Engineer: One phenylalanine stands out in this site. It sits on a helix of the target, an ArsR-family transcriptional regulator from Desulfovibrio vulgaris, and several binder side chains crowd around it. Here are the two chains.
Target sequence: MDTTTQHIEKQAQLFKALGHPSRLRMVHFLKGGARCVCELQELIGSDMSTVSRHLSVLKNAKIVKDEKKGTNVYYSLALPCLSAFLECTYDTPFRRKCCVESMGIANGNQEVEG
Starting binder, 71 residues: SKKKKRKGFFADDDEDLSDEDEATIDRLDRLHDRFEDAFKSGKEEEAEKALREMARAILEFLEYIARKAAS

Backbone model:
């Protein structure tokens, strides 16, 4: 299995974690900063076991991270380019890579690294 | 008739969801089925198109969430 196949499979797994309305609501809420589990439960309106299951899915996919502050656990976004990744994947059909690594990070000029 | 077991790539929860939430999951599951069929058949262009459509569906739902929160 080549590198391209592994990349596609990783993208599909990331979409699995994001492909749930409750988890997407949590991700949107976390864009505003770290939130405690109680705030996330209030947002979703589900019991704590359901909220904890969704957070575990997001954490295992490395979309969120948690931090203990005393007796409370806070969650925040861990995936720094999530919006850019999604927008880049949506972009034009002849763009194959969403990160800037193959486009050159240069100042938008036509030359390779210059 | 028989109840269909939930086995879509995205439909892995037993949580009760709204009709709109269910429609989003169904859309993503159909796109993932297209992705798998194309990927296994070596049709790379079709597989990538399905991934782009999944990304679009996720972004559209995030935009929808943002609009409701702003209202």
């Amino acid at each position: 299995m080549d590198t391209t196949t592994q990349h596609i499979e990783k993208q599909a797994q990331l979409f699995k974690a994001l492909g749930h309305p409750s988890r997407l609501r949590m991700v949107h809420f976390l864009k505003g900063g770290a939130r405690c589990v109680c705030e996330l439960q209030e947002l979703i309106g589900s019991d704590m076991s359901t909220v904890s299951r969704h957070l575990s899915v997001l954490k295992n996919a490395k979309i969120v991270k948690d931090e203990k502050k005393g007796t409370n656990v806070y969650y925040s976004l861990a995936l720094p380019c999530l919006s850019a990744f999604l927008e880049c994947t949506y972009d034009t059909p002849f763009r194959r890579k969403c990160c800037v690594e193959s486009m050159g990070i240069a100042n938008g000029n036509q030359e390779v690294e210059g | 008739s028989k109840k269909k077991k939930r086995k879509g790539f995205f439909a892995d929860d037993d949580e009760d969801l709204s009709d709109e939430d269910e429609a989003t999951i169904d859309r993503l599951d159909r796109l993932h089925d297209r992705f798998e069929d194309a990927f296994k058949s070596g049709k790379e262009e079709e597989a990538e198109k399905a991934l782009r459509e999944m990304a679009r569906a996720i972004l559209e739902f995030l935009e929808y969430i943002a609009r409701k929160a702003a209202s």

Analyst: That residue is F15 of the target. In the starting model it is touched by the binder's F10, L51, M54, A55 and I58. F10 sits in the loop that leads into the binder's first helix, and the other four are on its second helix. Beyond F15, the binder's F61, L62 and I65 cover a patch around the target's P21, L24 and R25, while binder D13 and E15 make polar contacts with target H20, R53, S22, S46 and H54. All of these structures are computed, not measured, and so are the effects on binding, any of which may turn out to be mistaken.

Engineer: Round 1 is I25P+L59V+A66Q. What do those residues do beforehand?

Analyst: I25, in helix 1, packs against target P21. L59, in helix 2, lies on target L86 and E87, and A66, further along that helix, only grazes target H28. The triple mutation is expected to reduce affinity sharply, so the start remains the running best. The model no longer places the binder reliably, so there are no new contacts to read. Proline tends to break helices, which makes I25P a plausible culprit, but the three mutations are not separated.

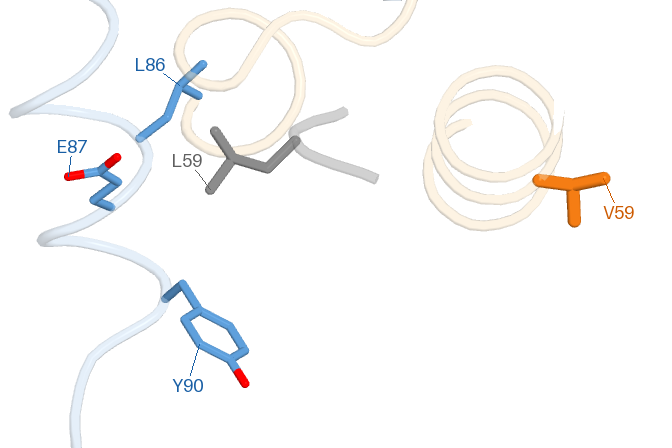
Close-up of L59V laid onto the earlier design's pose, with the old side chain in gray, the new one in orange and target L86, E87 and Y90 in blue. Only one of the repeated predictions is pictured each time, with dashes for its possible hydrogen bonds; the text counts only contacts that most of the models share.

Engineer: Round 2 is a single mutation, L51E. What is at stake there?

Analyst: L51 is in helix 2 and nestles against target I8 and F15. Replacing it with glutamate is expected to reduce affinity severely, and the running best is unchanged. Again the model finds no dependable placement. Because nothing else changes, the loss belongs to this position: a negative charge probably suits the greasy surface of I8 and F15 badly.

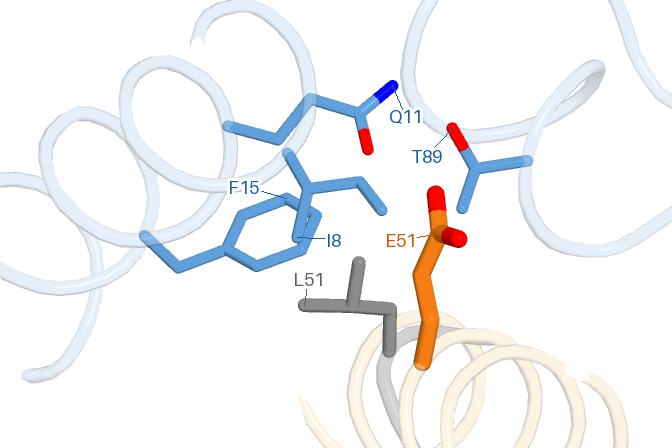
Close-up of L51E laid onto the earlier design's pose, with target I8, Q11, F15 and T89.

Engineer: Round 3 combines E15D+E48A+F61R+I65Y, still on the starting design.

Analyst: E15, in the loop, hydrogen-bonds to target S22, S46 and H54 and rests on T50. E48 has no lasting contact. F61 packs on target P21, L24 and R25, and I65 covers L24, R25 and H28. Together the four mutations are expected to reduce affinity by a wide margin, and the start stays in place. The binding pose is lost, so the contacts cannot say which mutation matters most. One candidate is F61R, which puts a positive charge where an aromatic ring sat, close to the target's own R25.

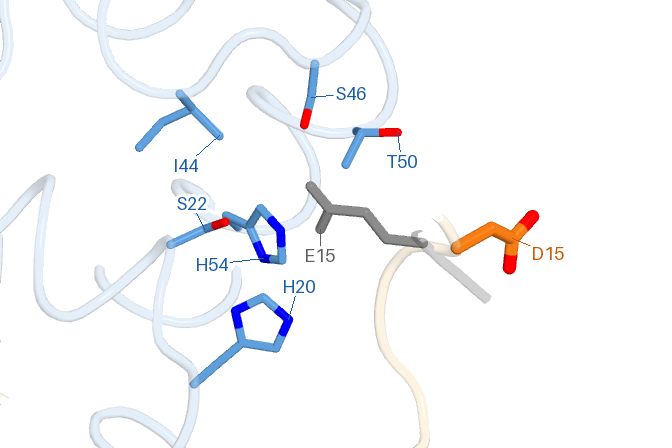
Close-up of E15D, with target H20, S22, I44, S46, T50 and H54.

Engineer: Round 4 returns to that loop glutamate with E15A+R56E+L59G. R56 is new to the discussion.

Analyst: R56, in helix 2, hydrogen-bonds to target Y90 and packs on it. E15 holds the serines, H54 and T50 as before, and L59 lies on L86 and E87. This set is expected to reduce affinity, though less drastically than the earlier ones, and it is not kept. A15 and G59 make no lasting contact, while E56 still packs on Y90 without the hydrogen bond. Alanine and glycine are simply too small to replace what E15 and L59 were doing, which may account for the loss, though the shares are unknown.

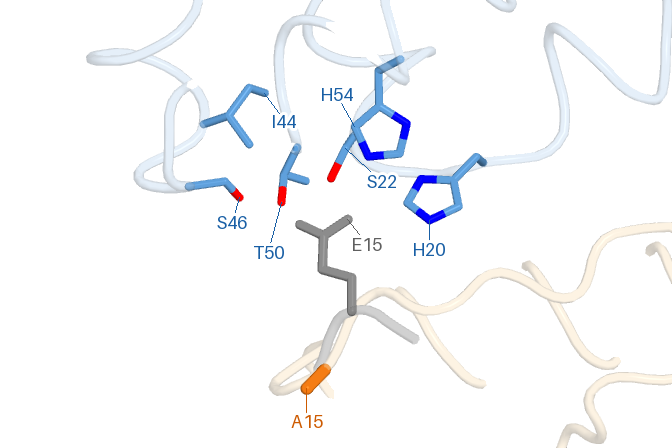
Close-up of E15A, with target H20, S22, I44, S46, T50 and H54.

Engineer: Round 5 makes only hydrophobic swaps: L17I+L28V+L51A.

Analyst: L17, in the loop, lightly brushes target H20 and S22. L28, in helix 1, packs on target G19, and L51 sits on I8 and F15. The combination is expected to reduce affinity heavily, leaving the running best alone. No trustworthy pose survives. L51A may contribute, since alanine fills much less space beside I8 and F15, but L17I and L28V change at the same time.

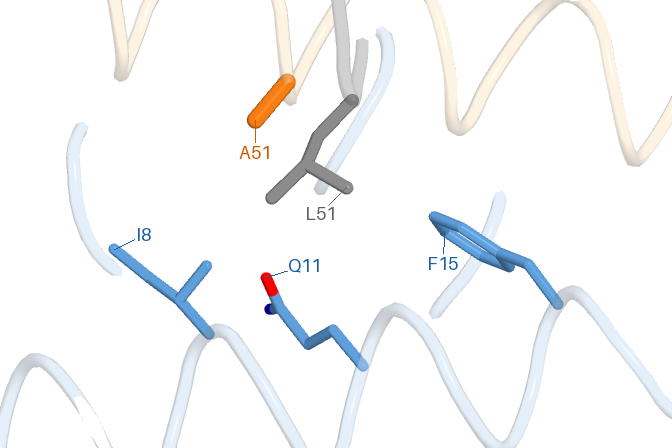
Close-up of L51A laid onto the earlier design's pose, with target I8, Q11 and F15.

Engineer: Round 6 is L62Y by itself. What does L62 touch?

Analyst: Just target L24, from helix 2. The tyrosine is expected to enhance affinity, and L62Y joins the running best. Y62 reaches L24, V27, H28 and L82. Nearby, binder I58 picks up target L18 and G19, while L59 trades E87 for S83. The likely reason is size: a larger aromatic side chain covers more of this patch than leucine can.

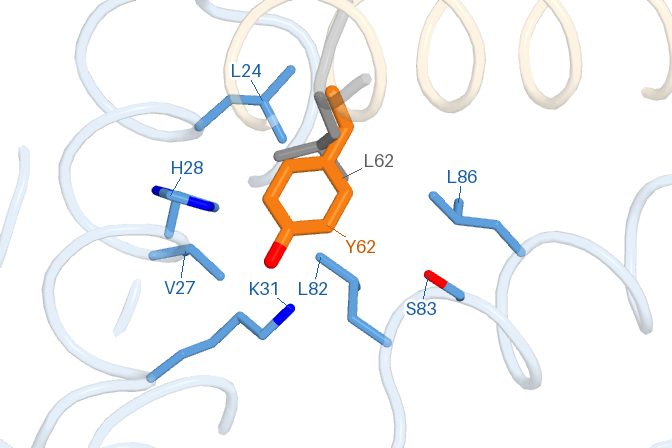
Close-up of L62Y, with target L24, V27, H28, K31, L82, S83 and L86.

Engineer: Round 7 builds on that with D13G+A55G+F61W.

Analyst: In the updated model, D13 only skims target H20, R53 and H54. A55 packs on F15 and Y90, and F61 covers P21 and L24. The triple mutation is expected to enhance affinity, so all three changes are carried forward. W61 now spans target G19, H20, P21 and L24. Binder D12 forms salt bridges with target R23 and R53, and L51 adds Q11. There are costs: D21 loses its salt bridge with target R25, I25 lets go of P21, L28 lets go of G19, and G55 barely meets F15. Tryptophan's larger aromatic surface may explain part of the gain, but the credit cannot be divided among the three.

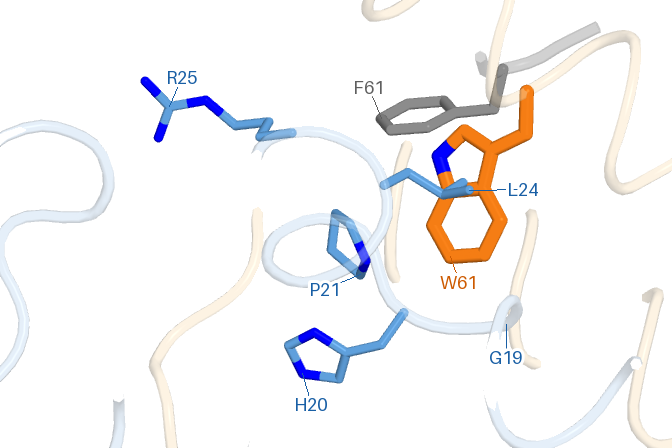
Close-up of F61W, with target G19, H20, P21, L24 and R25.

Engineer: Round 8 is I25L alone, at the helix 1 position that proline occupied in round 1.

Analyst: I25 now only grazes target P21. Leucine is expected to leave affinity essentially unchanged, so the mutation is not adopted at this point. L25 grazes G19 instead. Two side chains of similar size and greasiness, both at the fringe of the contact, would plausibly behave alike.

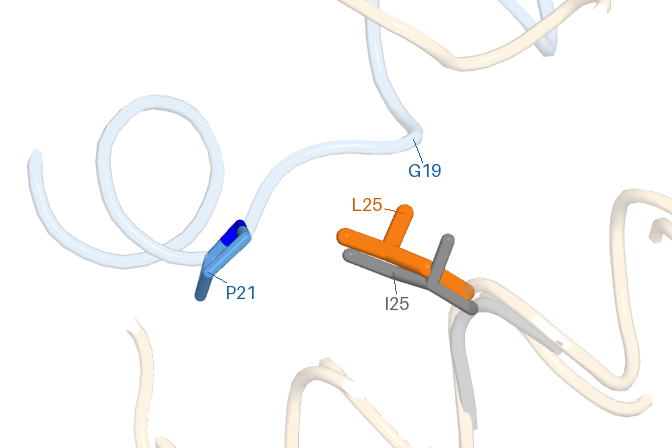
Close-up of I25L, with target G19 and P21.

Engineer: Round 9 includes I25L again, this time as I25L+F39L+E44L+E48M.

Analyst: F39, in helix 1, packs on target T5 and E9. E44, in helix 2, makes slight contact with T4 and I8, and E48 packs on I8. The set is expected to enhance affinity, and all four mutations enter the running best. L39 keeps E9 but not T5, L44 settles on T4, and M48 stays on I8. Binder E15 gives up its hydrogen bond to S46. Since I25L is neutral alone, the benefit probably comes from the other three, perhaps because uncharged side chains suit the area around I8 better than two glutamates do.

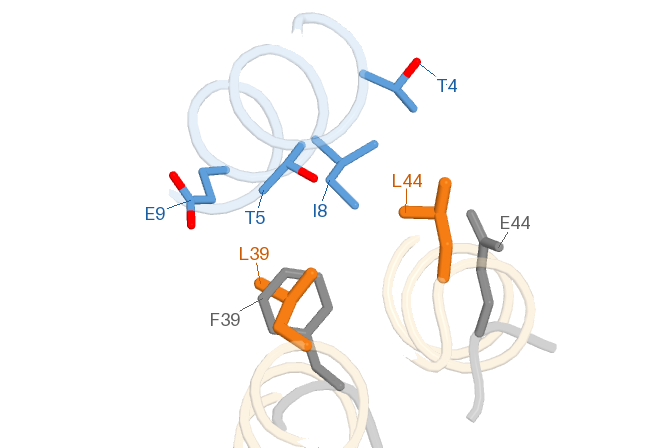
Close-up of F39L and E44L, with target T4, T5, I8 and E9.

Engineer: Round 10 is L25R+G55K+E63M+I65F.

Analyst: L25 grazes G19, G55 lightly touches target F15 and F85, E63 packs on T89, and I65 covers P21, L24 and R25. These mutations are expected to reduce affinity, and the running best holds. R25 of the binder touches nothing lasting, K55 packs on F15 and F85, and M63 and F65 keep the contacts of the residues they replace. Binder A66 loses H28. That is little to explain the drop, and the contacts do not identify its source.

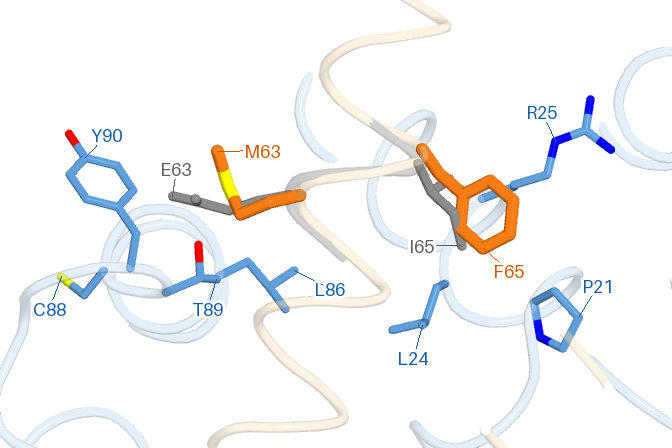
Close-up of I65F and E63M, with target P21, L24, R25, L86, C88, T89 and Y90.

Engineer: Round 11 tests the loop phenylalanine with F10H+L59T+A66L.

Analyst: F10 packs on target F15, K16 and G19. L59 lies against F85, L86 and C88, and A66 sits on H28. The trio is expected to reduce affinity, so nothing is carried over. H10 only brushes H20, T59 merely skims F85 and L86, and L66 stays on H28. Binder D12 also loses H20 and its salt bridge with R53, although F9 gains F15 and G19, and H32 gains K16. Two greasy side chains become more polar ones with weaker contacts, a reasonable though unproven explanation.

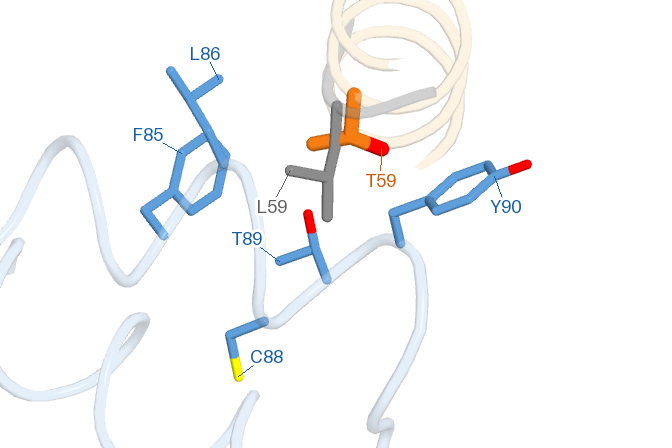
Close-up of L59T, with target F85, L86, C88, T89 and Y90.

Engineer: Round 12 is L51F+G55A+W61M+A69K.

Analyst: L51 packs on target I8, Q11, A12 and F15, G55 skims F15 and F85, W61 spans G19, H20, P21 and L24, and A69 grazes H28. The four together are expected to reduce affinity drastically, and the running best stands. Yet M61 touches the same four residues as W61, and A55 packs on F15. F51 loses I8, K69 touches nothing lasting, and D12 and L17 drop H20 and P21. Against that, E15 regains S46, D21 regains its salt bridge with target R25, and L25 packs on H20. The contact changes do not account for so large a fall.

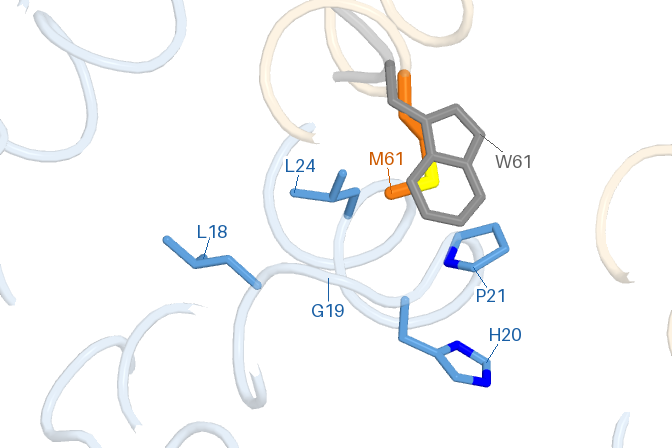
Close-up of W61M, with target L18, G19, H20, P21 and L24.

Engineer: Round 13 is M54L+G55A+W61R+I65Y.

Analyst: M54 packs on target F15, and the other three sit as just described, with I65 on P21, L24 and R25. This set is expected to reduce affinity very strongly and is left out. L54 and Y65 keep their predecessors' contacts, and A55 packs on F15, but R61 holds only L24. D12 loses H20 and L17 loses P21, while L25 gains P21 and L28 gains G19. Swapping a broad aromatic for a charged chain at 61 is the most visible loss, though not an isolated one.

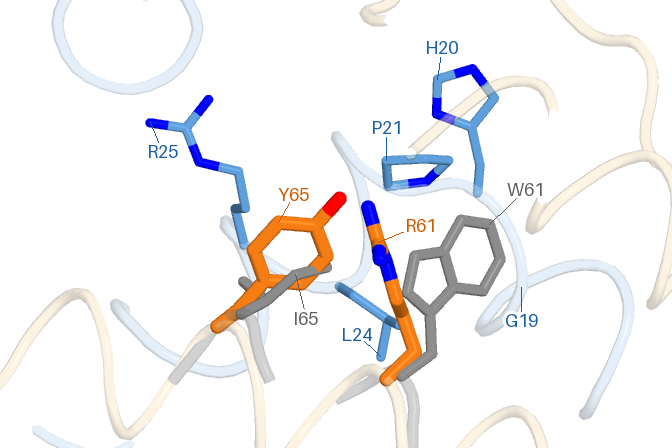
Close-up of I65Y and W61R, with target G19, H20, P21, L24 and R25.

Engineer: Round 14 changes one residue, A47F.

Analyst: A47, in helix 2, just grazes target I8. Phenylalanine there is expected to reduce affinity, so alanine stays. F47 does pack on I8, but neighboring L44 loses T4. The added bulk may disturb the fit around it, so one extra contact is no guarantee of a gain.

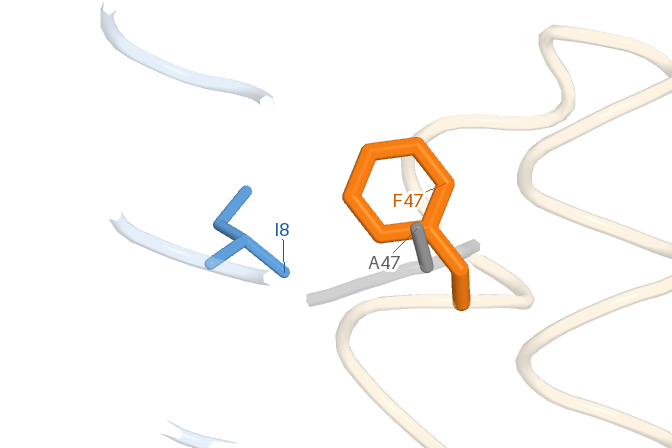
Close-up of A47F, with target I8.

Engineer: Round 15 is M48Y+G55D+Y62N.

Analyst: M48 packs on I8, and G55 skims F15 and F85. Y62 packs on target L24, H28 and L86 and hydrogen-bonds to H28. The triple is expected to reduce affinity profoundly, and the running best survives. Y48 remains on I8 and D55 packs on F15, but N62 keeps only L24, and L44 loses T4. Asparagine is smaller and has no aromatic ring, which fits the lost contacts at 62, but the other two mutations may share the blame.

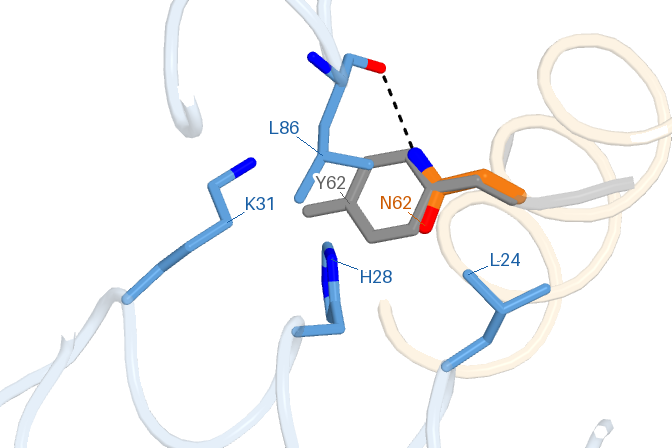
Close-up of Y62N, with target L24, H28, K31 and L86.

Engineer: Round 16 is R52W+W61L+E63L.

Analyst: R52, in helix 2, barely meets target V100. W61 covers its four residues, and E63 packs on T89. The set is expected to reduce affinity and is not adopted. W52 packs on V100 and A106, and I58 gains L18 and G19. L63 stays on T89, but L61 loses G19 and H20, and E15 loses T50. Leucine's smaller surface at 61 may outweigh the additions elsewhere, though the mutations are not tested apart.

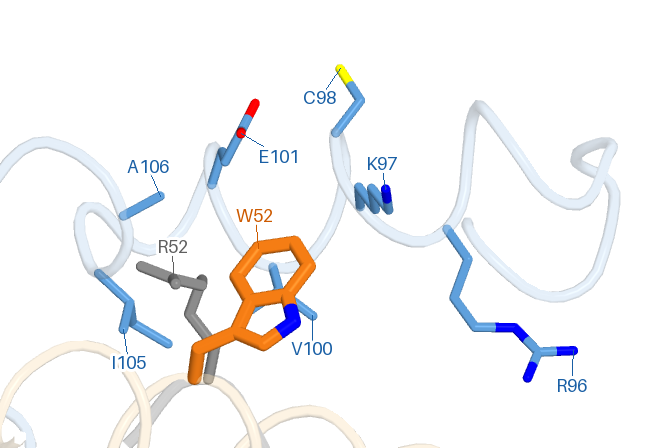
Close-up of R52W, with target R96, K97, C98, V100, E101, I105 and A106.

Engineer: Which design stands at the end, then?

Analyst: The one from round 9, which carries D13G, I25L, F39L, E44L, E48M, A55G, F61W and L62Y. It is expected to enhance affinity greatly relative to the start, and its modelled interface is confident.
Final binder: SKKKKRKGFFADGDEDLSDEDEATLDRLDRLHDRFEDALKSGKLEEAMKALREMGRAILEWYEYIARKAAS

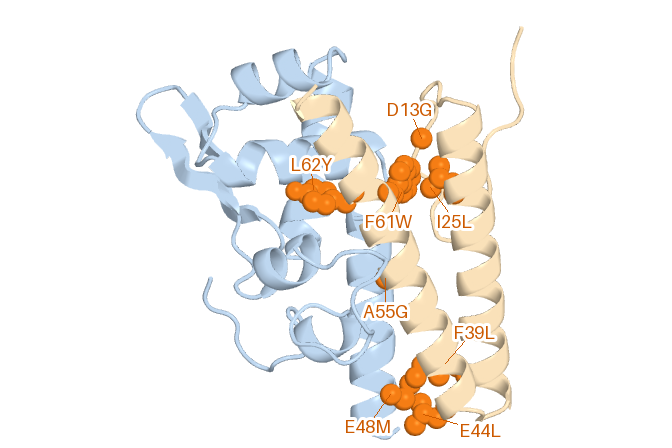
The whole final complex, with the target in pale blue, the binder in pale orange and the side chains that differ from the start as orange spheres.

Engineer: What does this target want from a binder?

Analyst: The predictions favor a greasy face on helix 2. Position 51 should stay leucine: glutamate fails there alone, and alanine and phenylalanine both appear in failing sets. Position 62 favors tyrosine, the clearest single gain, to cover L24 and H28. At 61, tryptophan arrives with a gain, while methionine, arginine and leucine each appear in losing combinations, so a broad aromatic over G19, H20, P21 and L24 looks like the safest choice.

Engineer: And the supporting positions?

Analyst: Leucine at 59 and phenylalanine at 10 look worth keeping, since their smaller or more polar replacements all come in losing sets. Near I8 and T4, methionine at 48 and leucine at 44 accompany a gain. In the loop, an acid at 12 can pair with target R23 and R53, and glutamate at 15 can hydrogen-bond to H20 and H54. Position 25 tolerates isoleucine or leucine equally.

Engineer: What should a designer avoid?

Analyst: Charge at 51 above all, and bulk at 47, where phenylalanine alone is predicted to hurt. Proline or arginine at 25, arginine at 61 and anything larger than glycine at 55 in the improved design are also poor bets, but those warnings come from combined mutations and deserve less confidence. New contacts alone are not enough, because several losing variants gain some too.